Interviewer: What is the target?

Designer: It is 6,7-dimethyl-8-ribityllumazine synthase from Pediococcus pentosaceus, an enzyme of riboflavin biosynthesis. The binder is a nanobody of 124 residues. All structures and outcomes here are computed, and none rests on a binding measurement.

Interviewer: The target's sequence is: MTEYLGTFNGSKLKIAIIVARFNDLVTKRLLDGAFQTLAQNGVSKEDIDIYWVPGAFEIPRVAQKISQKGNVDGIITLGAVVRGETSHYESVCSGVTSGIAQIALEGKVPVMFGVLMTENMEQALNRAGGKAGNKGSECATGLLEMIDIEQTIDRE

The starting nanobody's is: QVQLVESGGGLVQAGGSLKVSCAASGRTDSIRVTAWFRQAPGKEREFVSGIDARGYTKYADSVKGRFTISRDNTKNTVSLQMDSLKPEDTAVYYCAAKFTFRGKISNQSRYQYWGQGTQVTVSS

Backbone model:
Amino acid sequence: MTEYLGTFNGSKLKIAIIVARFNDLVTKRLLDGAFQTLAQNGVSKEDIDIYWVPGAFEIPRVAQKISQKGNVDGIITLGAVVRGETSHYESVCSGVTSGIAQIALEGKVPVMFGVLMTENMEQALNRAGGKAGNKGSECATGLLEMIDIEQTIDRE
Amino acid sequence: QVQLVESGGGLVQAGGSLKVSCAASGRTDSIRVTAWFRQAPGKEREFVSGIDARGYTKYADSVKGRFTISRDNTKNTVSLQMDSLKPEDTAVYYCAAKFTFRGKISNQSRYQYWGQGTQVTVSS
Repeated sequence: MTEYLGTFNGSKLKIAIIVARFNDLVTKRLLDGAFQTLAQNGVSKEDIDIYWVPGAFEIPRVAQKISQKGNVDGIITLGAVVRGETSHYESVCSGVTSGIAQIALEGKVPVMFGVLMTENMEQALNRAGGKAGNKGSECATGLLEMIDIEQTIDRE
Repeated sequence: QVQLVESGGGLVQAGGSLKVSCAASGRTDSIRVTAWFRQAPGKEREFVSGIDARGYTKYADSVKGRFTISRDNTKNTVSLQMDSLKPEDTAVYYCAAKFTFRGKISNQSRYQYWGQGTQVTVSS
């Protein structure tokens, strides 16, 4: 039995963060959490690129371009979609989820899904540094682990 | 942009030693992996050895124990010490570099920057 467990070593890694401007009260907090976690694990500021997009629906397009260019070791996607009075919420959530999942599977780098999809703003804030933690921080930790396990696979 | 220049090739007797060097210039702080590939006449180019920015090294099975790759960050140079040389090691040796850790070090299609090559000839 061989068991592989990724570590969180961020040194020399090049990371792209795509963050949606819509609901920036939430997404700025997600970004702060991701950034602090990357820094705590040794990722240099010079090796982090932040791409602001208008809303969550635009995230997959930018993630695809970054992934195809092949100049980063991993991608974090950050957004917040809060349900309104129409069915717009379901359409946006479906498109974002499907787009990011496809890019993560077909692309050349791991892509972390940090797009909150909640019934109200309170739920979103609770997951952006409130009582339910910070999804941005979770994505940063998860990305480092994924990069490391994938490097282990590539070395074998 | 990065430029890579190989040096140190030559003619050597079987069992001898030779050191080839790859000097990098330009955006050298962006390099994450440097590797050596070689191509013998009539054969496809093949992986020899590579080193990444964290110090991980990899060798082709045919050169393990005989070749040693090293990096000098102050001179921006990656060197390949080749001991116990065999006629089968005769080839043009190419230096290549890439800017991410992604992909196998041995996968030549992942490298964006290539040197001109240096000839190594091992006589019987």

Where do they meet?

Designer: Numbering each chain sequentially, with no antibody scheme, the site spans the target's loop from N9 to L13, K14 on a strand, further loops around D47, G70 to D73 and K108 to P110, and a helix face from I147 to R155. The nanobody reaches it with all three CDR loops.

Interviewer: Take the mutant K104→N, in the nanobody's CDR3. The lysine rests against the target's D154.

Designer: Predicted affinity is about the same, so the starting sequence remains the working design. The asparagine hydrogen-bonds to the backbone of D154, and the binder's Q112 bonds to the target's N71, while the binder's F101 leaves the target's Q151. These changes may simply cancel.

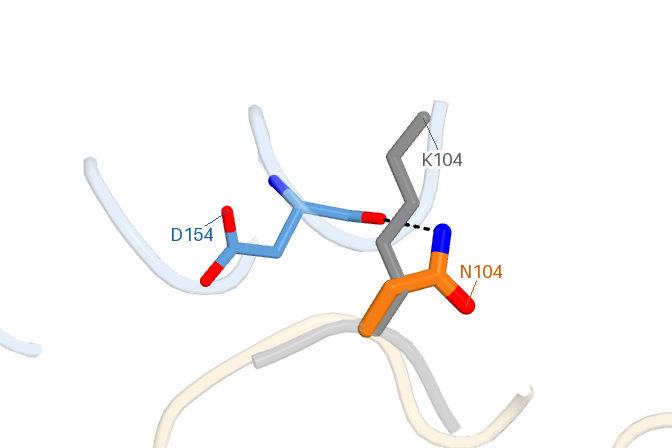
The swap K104→N beside D154, with the old side chain gray, the new one orange and target residues blue. Throughout, dashed lines are the polar contacts of just the one model drawn; the text counts only contacts that most of the models share.

Interviewer: What about D52→E in CDR2? The aspartate forms a salt bridge with the target's R155.

Designer: That is predicted to diminish binding, and we keep aspartate. Glutamate preserves the bridge, and the binder's R54 gains contacts, but backbone hydrogen bonds from the binder's S30 to the target's K14 and from its G103 to the target's D154 disappear. The extra methylene probably nudges the nanobody out of position.

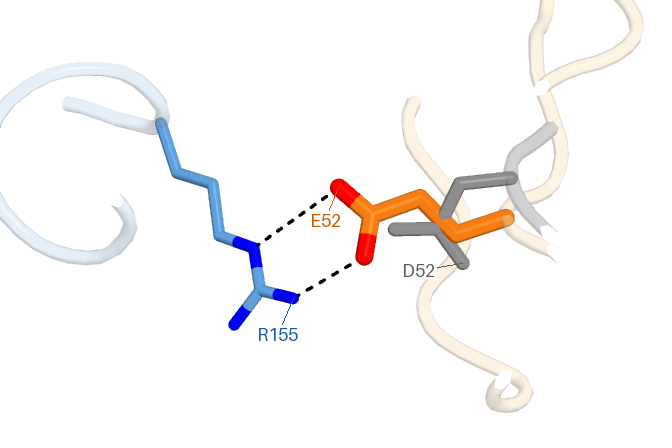
The swap D52→E with the target's R155.

Interviewer: In CDR3, T100 nestles against the target's N71 and V72. How does T100→E fare?

Designer: It is disfavored by the calculation, so threonine stays. Glutamate only grazes the target's G70. The binder's R32 trades its salt bridge with the target's D47 for one with D73, and the binder's S30 and F99 lose their backbone bonds to K14. A long, charged side chain seems to fit poorly here.

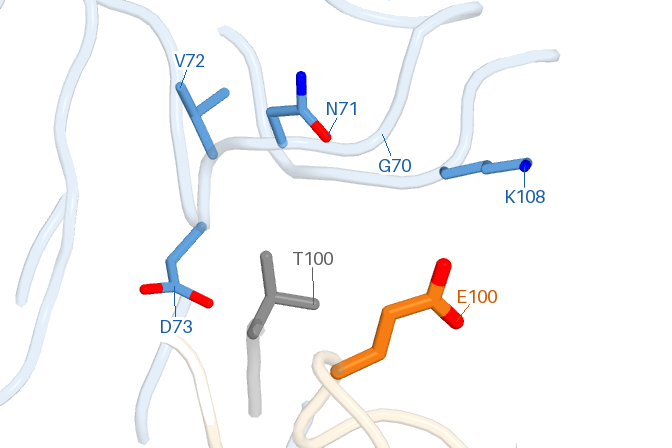
The swap T100→E near the target's G70 to D73 and K108.

Interviewer: And F99→I next door? The phenylalanine contacts the target through a backbone hydrogen bond to K14.

Designer: Predicted affinity is higher, and this becomes the working design. Isoleucine keeps that bond and also leans on the target's N71, though the binder's R102 loses its bond to the backbone of the target's K108. The compact, branched side chain likely settles against N71 more easily than the ring does.

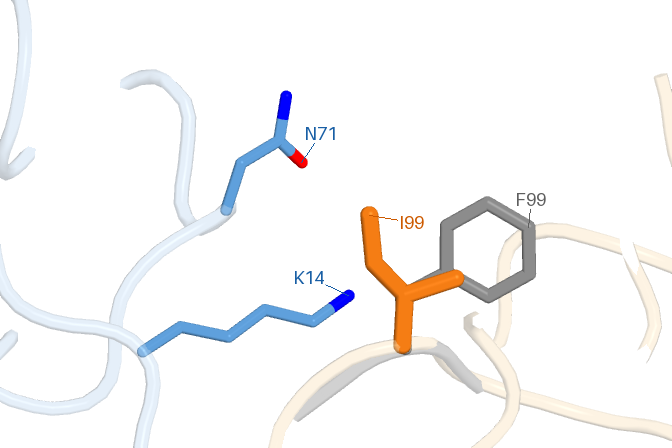
The swap F99→I with the target's K14 and N71.

Interviewer: In CDR2, Y56 lies against the target's R155. What does Y56→L do?

Designer: It is expected to reduce affinity and is not carried forward. Leucine still touches R155, but the salt bridge from the binder's D52 to that arginine is gone. An aromatic ring makes a good platform for a guanidinium group, so tyrosine may hold R155 where the aspartate can reach it.

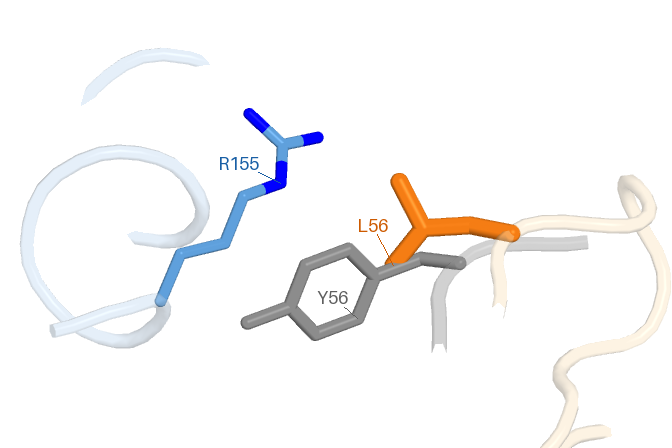
The swap Y56→L with the target's R155.

Interviewer: Consider F101→L in CDR3. The phenylalanine touches the target's K12, L13, D73 and Q151, and its backbone bonds to D73.

Designer: This mutant is superior by the score, so L101 joins I99 in the working design. Leucine keeps the packing with K12 and L13 and the backbone bond. New hydrogen bonds link the binder's R54 to the target's S11, and its R102 to V72 and D73. A less bulky hydrophobic group may let the neighbors sit closer.

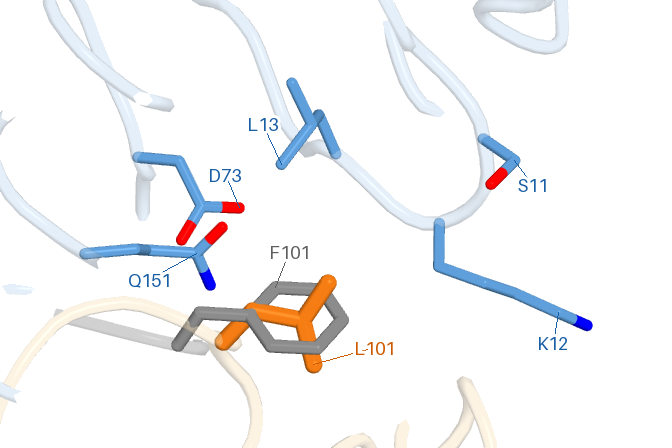
The swap F101→L among the target's S11, K12, L13, D73 and Q151.

Interviewer: R32, in CDR1, forms a salt bridge with the target's D47, bonds to the backbone of K12 and lies along K12 and K14, close to K14's like charge. What happens with R32→W?

Designer: Predicted affinity is much lower, and arginine stays. The calculation cannot place this mutant reliably on the target, so there are no new contacts to describe. Presumably a bulky, neutral ring cannot replace the link to D47, whatever repulsion from K14 it removes.

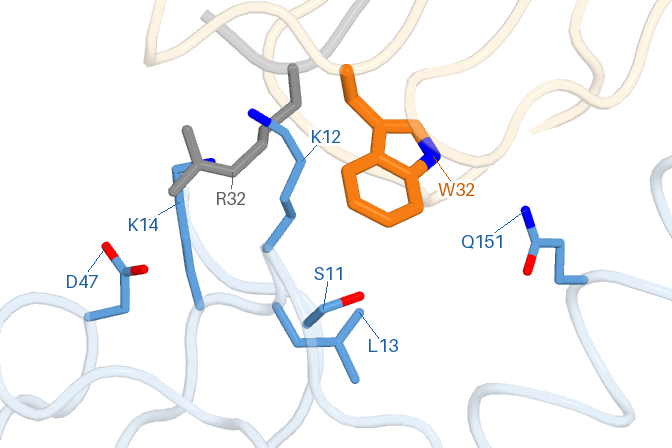
The swap R32→W near the target's S11 to K14, D47 and Q151.

Interviewer: How about R102→Y in CDR3? The arginine touches the target's D73, K108 and V109, bonds to the backbones of V72 and K108, and uses its own backbone to bond to D73.

Designer: That swap is predicted to boost binding and enters the working design. Tyrosine keeps the backbone bond to D73, extends the packing to the target's P110 and E150, and hydrogen-bonds to E150. The binder's R110 also bonds to the backbone of the target's K108. A flat ring probably covers this partly nonpolar patch better than a flexible, charged chain.

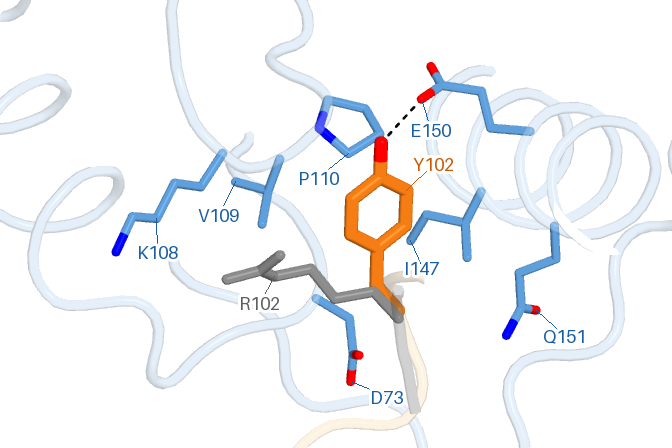
The swap R102→Y among the target's D73, K108 to P110, I147, E150 and Q151.

Interviewer: With that tyrosine stretching from the target's D73 to E150, what about Y102→W?

Designer: It is inferior by the score, and tyrosine remains. Tryptophan keeps the hydrogen bonds to D73 and E150 but no longer lies against E150, and the binder's R110 lets go of the target's K108. The double ring may be too broad for the space.

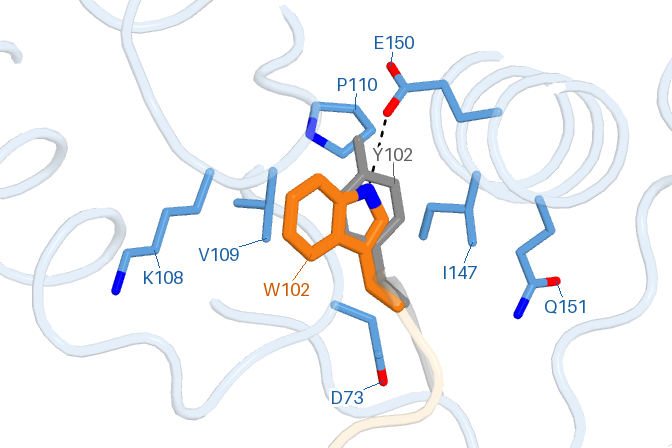
The swap Y102→W among the target's D73, K108 to P110, I147, E150 and Q151.

Interviewer: The binder's L101 now sits against the target's K12 and L13, with backbone bonds to D73 and Q151. And L101→V?

Designer: The calculation strongly disfavors it, so leucine stays. Valine touches L13, D73 and Q151 but loses K12 and the bond to Q151. The binder's S30 and I99 also lose their backbone bonds to the target's K14. Valine is shorter and branches right beside the backbone, which likely spoils the loop's fit.

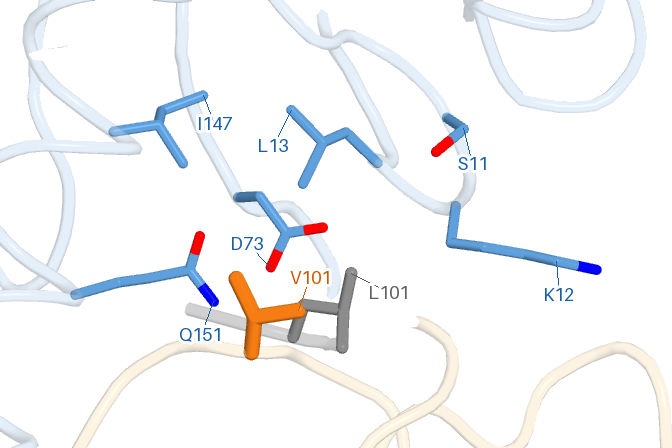
The swap L101→V among the target's S11 to L13, D73, I147 and Q151.

Interviewer: In the working design, T100 contacts the target's N71, V72 and D73. What does T100→K give?

Designer: It is expected to reduce affinity sharply, and it is set aside. Lysine reaches toward the target's G70 and bonds to the backbone of K69, while the whole nanobody shifts. As with glutamate, the binder's R32 moves from the target's D47 to D73, and its S30 loses K14. Since opposite charges cause similar disruption, length is the likelier problem.

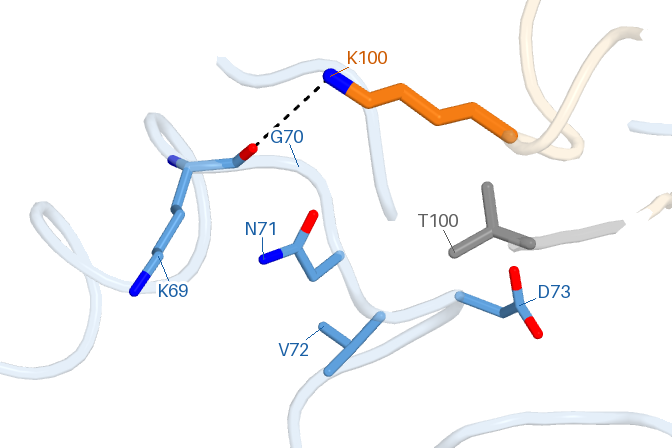
The swap T100→K along the target's K69 to D73.

Interviewer: What of L101→M, replacing the leucine that lies against the target's K12 and L13?

Designer: Predicted affinity is essentially unchanged, and the working design keeps leucine. Methionine reproduces that packing and the backbone bonds to D73 and Q151. Both residues are hydrophobic, similar in size and unbranched at the beta carbon, which may be what the position needs.

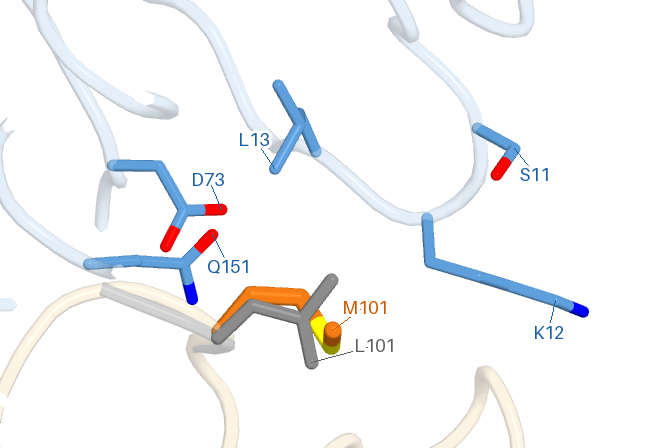
The swap L101→M among the target's S11 to L13, D73 and Q151.

Interviewer: And T100→S, where the threonine meets the target's N71, V72 and D73?

Designer: The two are about level by the score, so threonine is retained. Serine touches V72 and bonds to the backbone of the target's G70, and the binder's Q112 bonds to N71. This fits the idea that a small side chain matters more than threonine's methyl group.

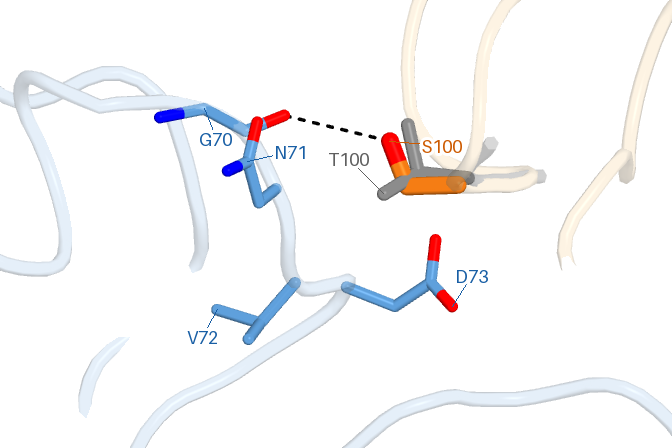
The swap T100→S along the target's G70 to D73.

Interviewer: R54, in CDR2, lies against the target's N9 and hydrogen-bonds to the backbones of N9 and S11, and to S11's side chain. How does R54→A come out?

Designer: It is predicted to diminish binding greatly, so arginine stays. Alanine makes no lasting contact with the target. The binder's A53 also comes away from the target's K12, and its R32 from K14. Arginine's reach and hydrogen-bond donors appear to fasten this loop of the target, steadying the nearby contacts.

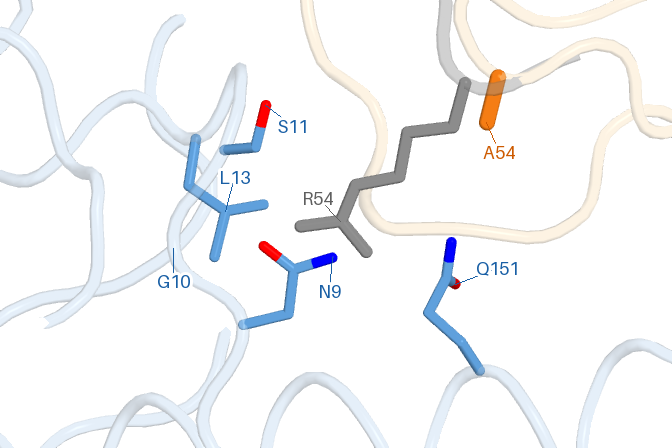
The swap R54→A near the target's N9 to S11, L13 and Q151.

Interviewer: Take L101→T. The leucine has the target's K12 and L13 against its side chain, and D73 and Q151 at its backbone.

Designer: Predicted affinity is far lower, and the swap is dropped. Of those contacts, threonine retains only the backbone bond to D73, and the binder's R54 no longer lies against the target's N9. Threonine has valine's short, branched shape and adds polarity, which probably makes it a poor partner for L13 and the nonpolar stem of K12.

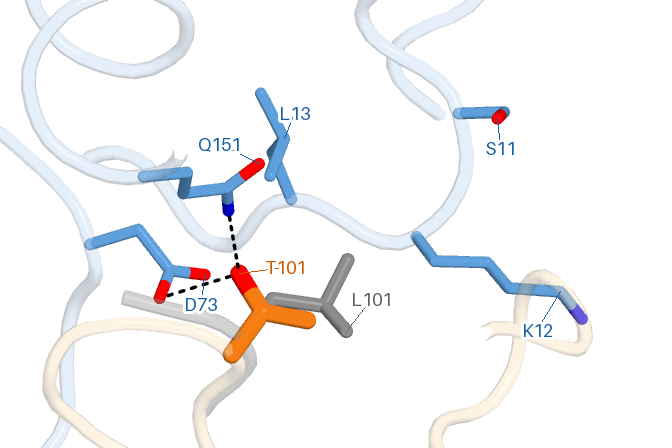
The swap L101→T among the target's S11 to L13, D73 and Q151.

Interviewer: The binder's Y102 covers the target's D73, K108 to P110 and E150, and hydrogen-bonds to E150. What about Y102→F?

Designer: The calculation shows no clear preference, so tyrosine carries on. Phenylalanine gives up the E150 bond and the K108 contact but touches the target's I147 and Q151. The single ring seems to be the important feature, with the hydroxyl dispensable or offset by the new packing.

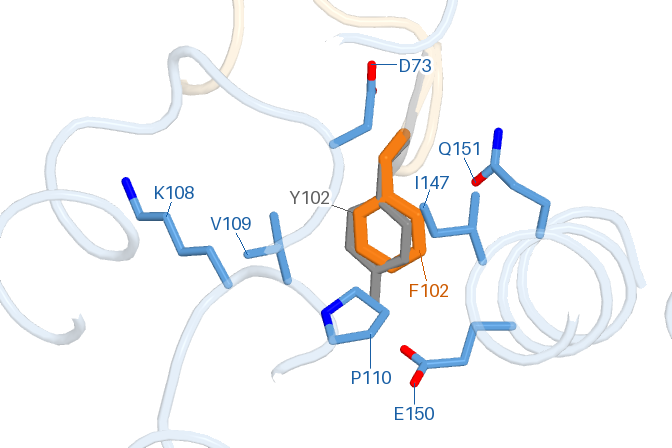
The swap Y102→F among the target's D73, K108 to P110, I147, E150 and Q151.

Interviewer: And R32→K? That arginine pairs with the target's D47, bonds to K12's backbone and runs along K12 and K14.

Designer: It is expected to reduce affinity, so arginine is kept. Lysine merely touches K12, without the salt bridge or the hydrogen bond, and the binder's S30 and I99 lose their bonds to the target's K14. Positive charge alone looks insufficient. The broad guanidinium group is probably needed to link D47 and K12.

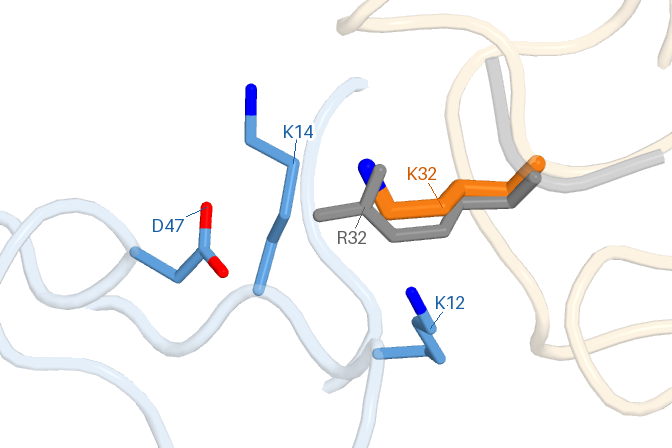
The swap R32→K with the target's K12, K14 and D47.

Interviewer: Which design comes out best overall?

Designer: The one carrying F99→I + F101→L + R102→Y, all in CDR3. Its predicted affinity is much higher than that of the starting nanobody, and its interface is modelled with confidence.

Its sequence is: QVQLVESGGGLVQAGGSLKVSCAASGRTDSIRVTAWFRQAPGKEREFVSGIDARGYTKYADSVKGRFTISRDNTKNTVSLQMDSLKPEDTAVYYCAAKITLYGKISNQSRYQYWGQGTQVTVSS

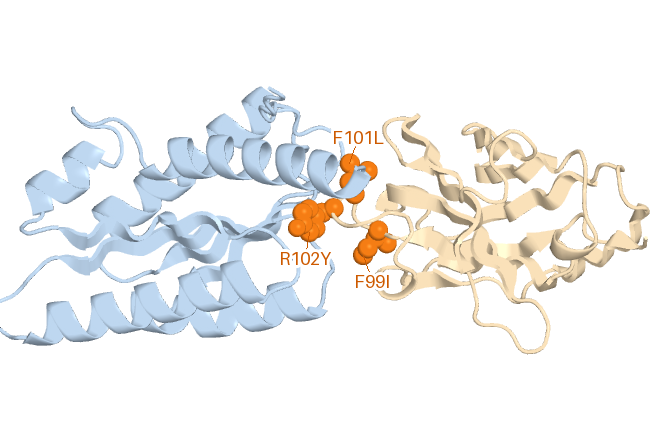
The final complex, with the target pale blue, the binder pale orange and side chains that differ from the start as orange spheres.

Interviewer: So what does this target want from a binder?

Designer: The predictions favor arginine at binder position 32, linking the target's D47 and K12, and at 54, holding N9 and S11. They favor aspartate at 52 and tyrosine at 56, working together on the target's R155.

In CDR3, they prefer isoleucine to phenylalanine at 99, beside the target's N71, and a small residue, threonine or serine, at 100. Leucine or methionine suits 101, against the target's K12 and L13. At 102, tyrosine or phenylalanine covers the patch around the target's V109, P110 and E150. Position 104 accepts lysine or asparagine.

The calculations argue against long, charged side chains at 100, short beta-branched ones at 101, and tryptophan at 32 or 102. Even swaps that preserve charge are disfavored at 32 and 52. Finally, avoid disturbing the backbone hydrogen bonds from binder positions 30 and 99 to the target's K14, since losing them repeatedly accompanies lower predicted affinity.